The target is an ATP-binding cassette domain-containing protein from Mycobacteriales: MSTDPERELGDPGYAAGDTAPIAPVREDDVLLDAEGIGVDASWGHIYGPVDLTIRRGGVSVLVGSGGRGRTALLLTLAGRMKPSTGTLTAFGRTNKAQNLFTNAAIGFIDQVDGIEQTIRVRDVLTEQLRWKAPWYKFVGVGNEDDLERLCRPAFGPLTLPTLDAYVEELPELTAALFRIAMANMRKPPLLVVGGVDNLTRDASTERLLDRLIDLGREQTVITADVNGVVPRPGITDVIEVTNLTDHEFVWLEREDQIL

The starting design is an 85-residue minibinder: DLEIWYLARYFLRLLSEAITIESWEKGESNPLLGIFVSKSIREKGRKSPEAAISQLEKLLSKAKDEKIKELIKQAIDVYKKIAKS

The two are predicted to dock like this:
């Protein structure tokens, strides 16, 4: 299985170098192109201007300070936060939110990735299965086969959580991978993941990055890290990003800017 | 019951998606739309279904898009059932 050429289904732009001469990045290799994007809110400047290009396939690592600017940029690239300024072209469409939103998932972004942490792994799994199914179709309680099938791609060789565990009780790496697995059930072309530096242990961060590289064999993955990573196979680009605010991202429940 | 709380999260997710798409395509720029609206209502609703209803009613009074209005009404109905249980 692993020697099958089909396992290397990627665009001509991949950075292996061994299968093709060095070529300029083609326009069809570009998944996202951001020109001067930024976000301002009534409570302050959040990020920008930012220029960046995400090539199709593998893992792209944004290098920049953790905080509200980096989180907002990740949400923007996933179609979940509109830039106030600048131009974002994604999947061949400029400023087309529905196209980007549909083609992207977000995972492992605290407070915004939609995973309820106060219920059991089984309950989250069941909800996500029902979410994917047609409304009228009966979907039973998620079981061990469902857990294996849906989580194994994200977990790889790592131990799956037990169905009876509460999500909030999971070890941090297990919780991150579970949240990514649930976000990635539809396997969209783009997966945007919270910064790997959100984990507290270096070994866990390295394991998370390894898992993202494996997912990047079939999808485009964006993540972040404050210090960056050493380039290696499966990491398509390491992109330094400036103009990010690094204050804690505080969700203002009483800020009535929507009302 | 887990089923009624599932319905609350379901309609809030659909509402988040609809608000985000409408905001982008109609050129409205508000970084609080979509994800933040859903997050705020979900968190308040976990502690007080009445607080979620109040926030949804405020949002309904300002909504212009018919799909968004319908999703808000559906979310309100679910939270009203939670409040009665």
């Amino acid at each position: 299985m692993s020697t099958d050429p089909e396992r290397e289904l990627g665009d001509p732009g991949y950075a292996a170098g061994d299968t093709a001469p060095i070529a300029p990045v083609r326009e069809d290799d570009v998944l996202l192109d951001a020109e001067g994007i930024g976000v301002d809110a009534s409570w302050g400047h959040i990020y920008g201007p930012v220029d960046l290009t995400i090539r199709r396939g593998g893992v792209s690592v944004l290098v920049g300070s953790g905080g509200r600017g980096r989180t907002a940029l990740l949400l923007t690239l996933a179609g979940r936060m509109k830039p106030s300024t600048g131009t974002l072209t994604a999947f061949g469409r400029t400023n087309k939110a529905q196209n980007l939103f549909t083609n992207a998932a977000i995972g492992f972004i605290d407070q915004v990735d939609g995973i309820e942490q106060t219920i059991r792994v089984r309950d989250v799994l069941t909800e996500q299965l029902r979410w994917k199914a047609p409304w009228y179709k009966f979907v039973g309680v998620g079981n061990e086969d469902d857990l294996e099938r849906l989580c194994r791609p994200a977990f790889g060789p790592l131990t799956l959580p037990t169905l009876d565990a509460y999500v909030e009780e999971l070890p941090e790496l297990t919780a991150a991978l579970f949240r990514i697995a649930m976000a990635n059930m539809r396997k969209p072309p783009l997966l945007v993941v919270g910064g790997v530096d959100n984990l507290t242990r270096d070994a866990s961060t390295e394991r998370l990055l390894d898992r993202l590289i494996d997912l990047g064999r079939e999808q485009t993955v964006i993540t972040a890290d404050v210090n960056g990573v050493v380039p290696r196979p499966g990491i398509t680009d390491v992109i330094e990003v400036t103009n990010l605010t690094d204050h804690e991202f505080v969700w203002l429940e009483r800020e009535d800017q929507i009302l | 019951d887990l089923e009624i709380w599932y319905l609350a999260r379901y309609f809030l997710r659909l509402l988040s998606e609809a608000i985000t798409i409408e905001s982008w395509e109609k050129g409205e720029s508000n970084p609080l739309l979509g994800i933040f609206v859903s997050k705020s209502i979900r968190e308040k609703g976990r502690k007080s279904p009445e607080a979620a209803i109040s926030q949804l009613e405020k949002l309904l009074s300002k909504a212009k898009d018919e799909k968004i209005k319908e999703l808000i009404k559906q979310a309100i109905d679910v939270y009203k059932k939670i409040a009665k249980s």

At the site, binder helix 1 runs from a charged patch (target Glu116, Glu127 and Arg130) past two aromatic residues, target Trp131 and Phe101. Helix 2 meets target Trp43 and the target's C-terminal helix, while helix 3 reaches target Leu259. All structures and outcomes here are computed, not measured in the laboratory.

When Arg9Gln + Glu17Tyr + Lys39Ala is introduced into the starting design, predicted binding is greatly weakened. Originally, binder Arg9 forms a salt bridge with target Glu127, Glu17 rests on target Phe101, and Lys39 lies against target Trp251. The mutant cannot be placed reliably on the target, and no single substitution can yet be blamed.

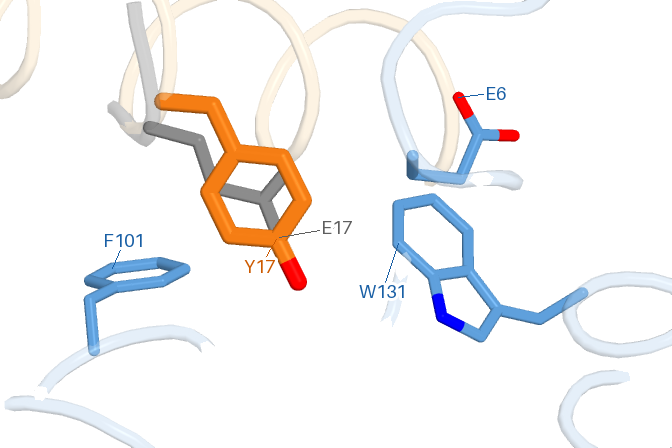
Glu17Tyr, with the old side chain in gray, the new one in orange, and target Glu6, Phe101 and Trp131 in blue. The close-ups each come from a single predicted structure, whose polar contacts are dashed; the description keeps to bonds found in a majority of the models.

Against the starting design, Tyr10Asn + Glu25Ile + Ser40Asp is predicted to be far weaker. Of the original residues, only Tyr10 makes a substantial contact, with target Trp131. A short asparagine may fail to cover that ring, but with three substitutions and no dependable model of the complex, this is conjecture.

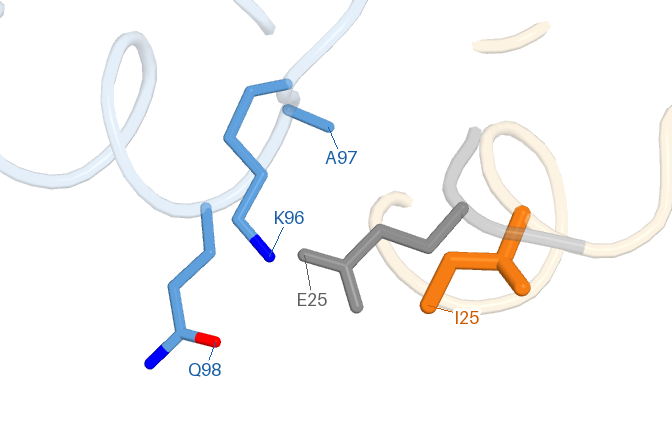
Glu25Ile near target Lys96, Ala97 and Gln98, with the mutant laid onto the earlier pose.

By the model's reckoning, Arg9Gln alone makes a far weaker binder than the starting design. Arginine lies against target Glu116 while pairing with target Glu127. Glutamine is shorter and neutral, and the mutant finds no settled position. This substitution would suffice to explain the first mutant's result.

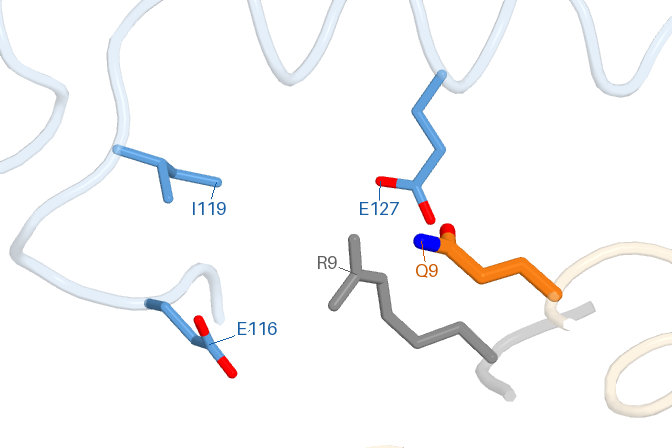
Arg9Gln beside target Glu116, Ile119 and Glu127.

Introducing Arg42His weakens predicted binding, so the starting design stays. Binder Arg42 forms a salt bridge with target Glu116, which a shorter, mostly uncharged histidine probably cannot maintain. The mutant's own contacts are uncertain.

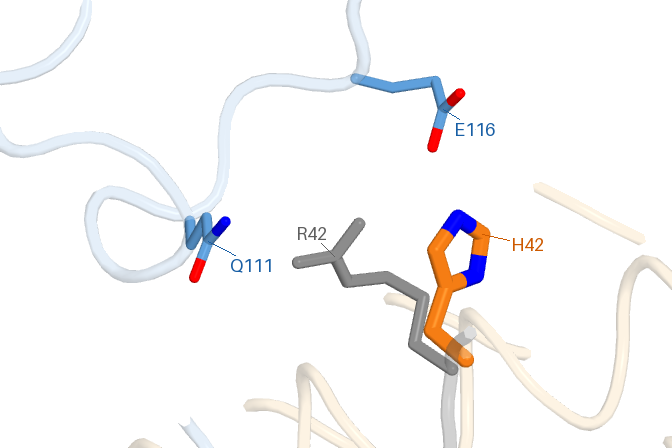
Arg42His near target Gln111 and Glu116, with the mutant laid onto the earlier pose.

Compared with the starting design, Asn30Asp + Phe36Met + Lys39Ala is predicted to be far stronger, and it becomes the best design so far. In the binder's loop, Asn30 only grazes the target, whereas Asp30 hydrogen-bonds to target Ser42, including its backbone. In helix 2, Met36 keeps phenylalanine's contacts with target Phe249 and Trp251, while Ala39 gives up lysine's contact with that tryptophan. Binder Leu32 also gains target Ala41, and Arg42 bonds to the backbone of target Gln111. Aspartate is a good hydrogen-bond acceptor and may anchor the loop, but the credit belongs to the three substitutions together.

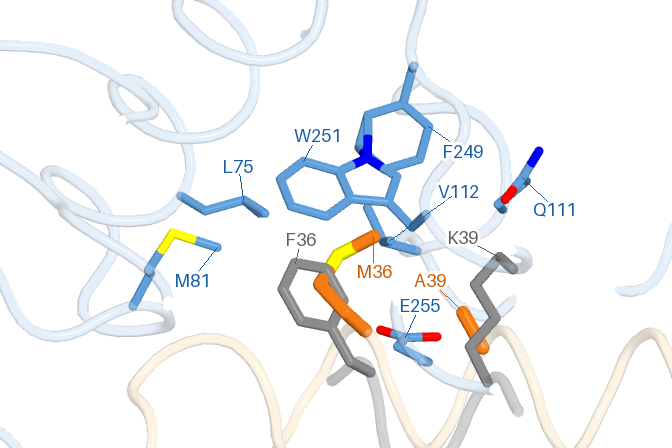
Phe36Met + Lys39Ala among target residues including Gln111, Val112, Phe249 and Trp251.

The model rates Ala8Lys + Glu17Tyr + Leu32Pro a far weaker binder than the best design so far. Binder Ala8 has no steady partner and Glu17 touches target Phe101, while Leu32 nestles among target Ala41, Trp43 and Met81. Proline could shrink that hydrophobic contact and disturb helix 2, although no reliable complex emerges to show it.

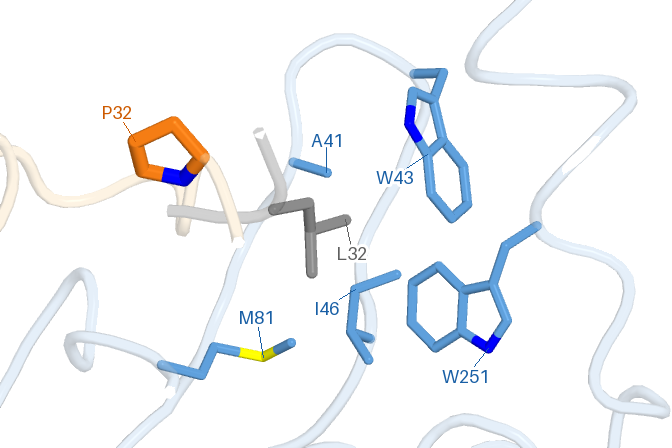
Leu32Pro near target Ala41, Trp43 and Met81, with the mutant laid onto the earlier pose.

When Ser40Lys is introduced, predicted binding is weakened. Serine touches target Leu252; lysine instead reaches target Glu255 and Ile258 and bonds to the glutamate's backbone. Meanwhile binder Ile35 loses target Leu75, so the longer side chain may gain its contacts at the expense of packing elsewhere on helix 2.

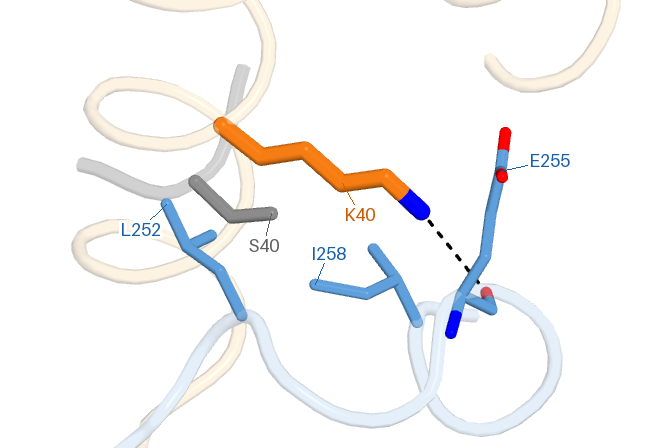
Ser40Lys beside target Leu252, Glu255 and Ile258.

Against the best design so far, Tyr10Lys is predicted to be stronger, and it is carried forward. Lysine still lies on target Trp131, where its methylene chain and positive charge could both suit the aromatic ring. Binder Leu14 replaces Tyr6 on that tryptophan, Asp30 gains target Ala41 and Ile258, and Met36 leaves target Trp251. The benefit may therefore come partly from a reseating of the binder.

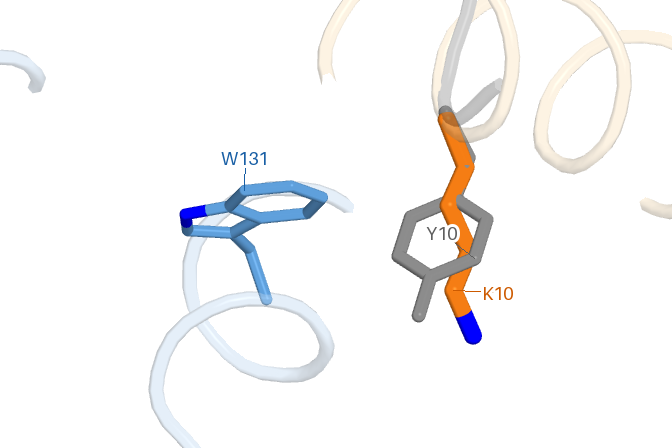
Tyr10Lys beside target Trp131.

In this new background, Arg9Gln is computed to be a far weaker binder. Glutamine keeps neither of arginine's contacts with target Glu116 and Glu127, and the binder's loop slips from target Ala41. The intervening gains apparently cannot make up for the lost salt bridge.

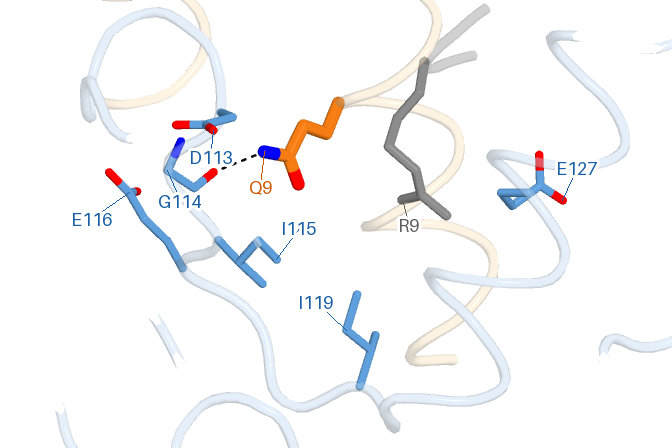
Arg9Gln with target residues including Glu116, Ile119 and Glu127.

Adding Leu32Phe + Ile35Pro + Arg46Lys to the best design so far weakens predicted binding. Binder Leu32 fits among target Ala41, Trp43, Met81, Trp251 and Ile258, but the bulkier phenylalanine finds no lasting partner. Pro35 touches target Arg80 in place of isoleucine's partners, target Leu75, Met81 and Trp251. Lys46 preserves the salt bridge to target Glu116 but loses target Thr118. Lost hydrophobic packing is a plausible cause.

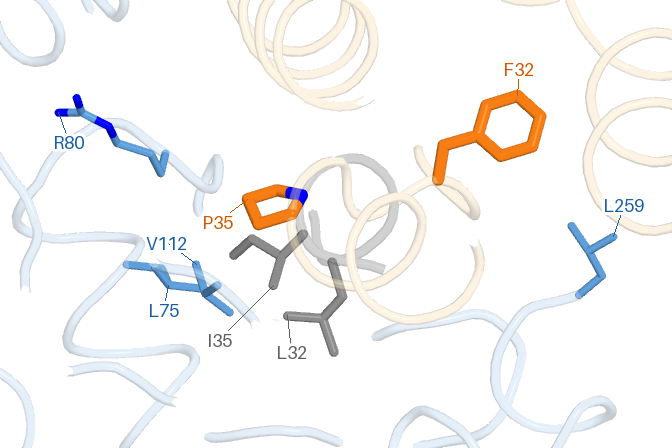
Leu32Phe + Ile35Pro with target Leu75, Arg80, Val112 and Leu259, the old binder laid onto the new pose.

Set against the best design so far, Glu17Tyr is predicted to be about equivalent, and it is not kept. Tyrosine retains the contact with target Phe101 and adds target Trp131, so extra contact need not bring a gain. This suggests that its companion substitutions caused the losses in the earlier mutants containing it.

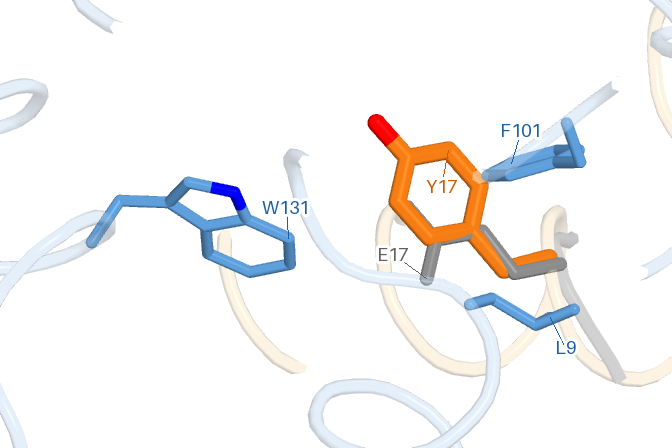
Glu17Tyr beside target Leu9, Phe101 and Trp131.

By the model's reckoning, Arg9Tyr is a far weaker binder. The mutant has no well-defined placement on the target. Tyrosine offers bulk but, like glutamine, no positive charge for target Glu127, which points to charge as a requirement here.

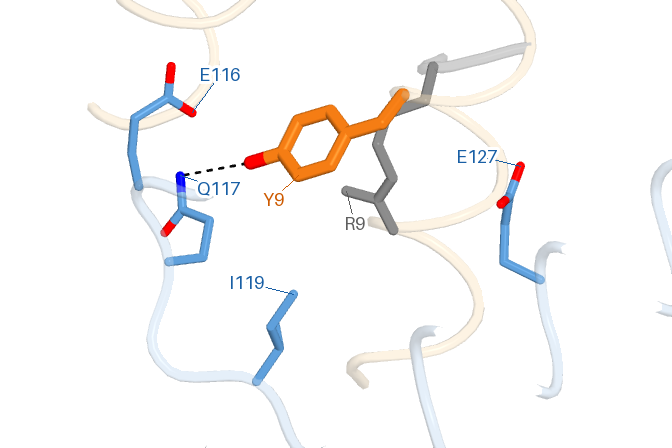
Arg9Tyr near target Glu116, Gln117, Ile119 and Glu127.

When Glu3Ala + Tyr6Trp + Asp30Gln is introduced, predicted binding falls. Binder Trp6 extends tyrosine's contact with target Glu127 to target Arg130 and Trp131. However, Ala3 loses the salt bridge to target Arg130, and Gln30 loses the hydrogen bonds to target Ser42. The larger ring seemingly does not repay these polar losses, though the effects are not separated.

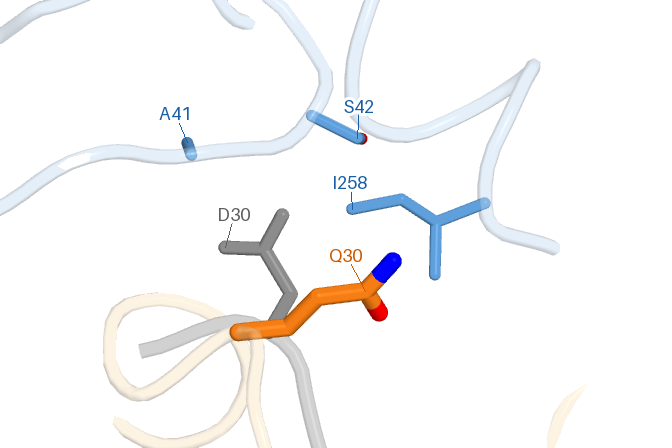
Asp30Gln beside target Ala41, Ser42 and Ile258.

Relative to the best design so far, Leu59Lys is predicted to be weaker. On helix 3, leucine only brushes target Leu259, whereas lysine settles against it. This local change does not explain the result, though binder Asp30 and Pro31 lose their respective contacts with target Ile258 and Ala41.

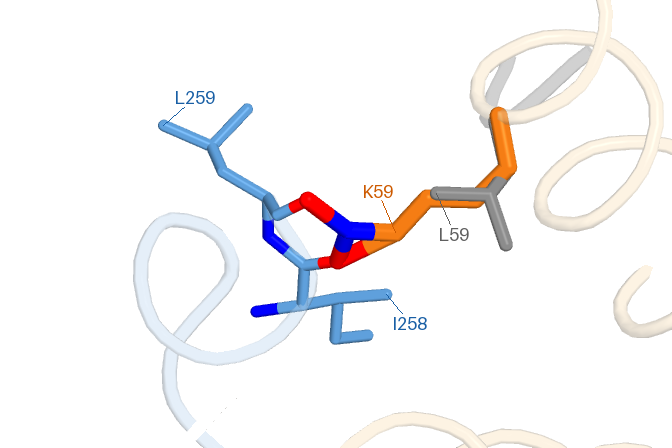
Leu59Lys beside target Ile258 and Leu259.

The model ranks Ile35Pro alone as a weaker binder. Isoleucine's packing against target Leu75, Met81 and Trp251 gives way to glancing contacts, and binder Asp30 loses its bond to the backbone of target Ser42. Proline has less reach and no backbone NH, so it probably both underfills the site and strains helix 2.

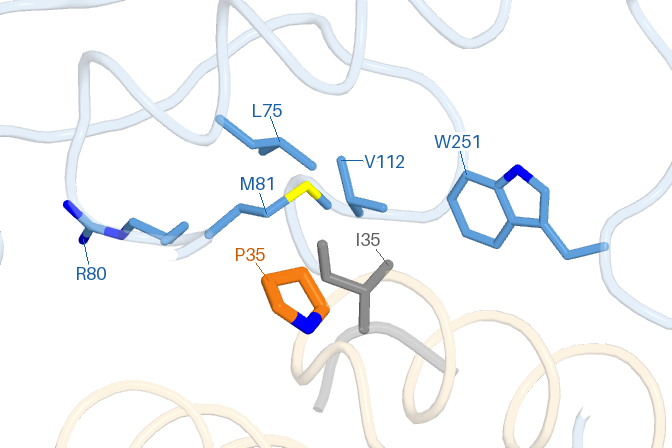
Ile35Pro among target Leu75, Arg80, Met81, Val112 and Trp251.

The best design overall carries Tyr10Lys + Asn30Asp + Phe36Met + Lys39Ala and is predicted to bind far more strongly than the start: DLEIWYLARKFLRLLSEAITIESWEKGESDPLLGIMVSASIREKGRKSPEAAISQLEKLLSKAKDEKIKELIKQAIDVYKKIAKS

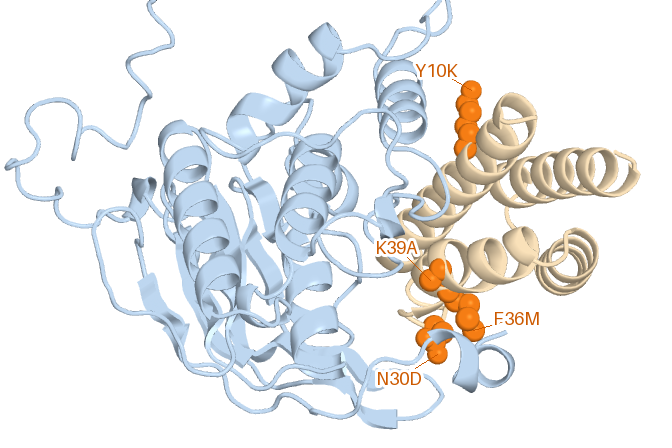
The final complex, with the target in pale blue, the binder in pale orange, and side chains that differ from the start as orange spheres.

For this target, the predictions favor long, positive side chains at the acidic patch. Binder Arg9, paired with target Glu127, has the clearest support, while in the final complex Arg46 pairs with target Glu116 and Arg42 bonds to the backbone of target Gln111. Against target Trp131, lysine is preferred to tyrosine at binder position 10, and position 17 accepts glutamate or tyrosine.

The predictions also favor Asp30 bonded to target Ser42, in company with Met36 and Ala39, and the aliphatic Leu32 and Ile35 on the hydrophobic surface around target Met81 and Trp251. They argue against neutral replacements for binder Arg9, histidine at 42, proline in helix 2, and lysine at 40 or 59.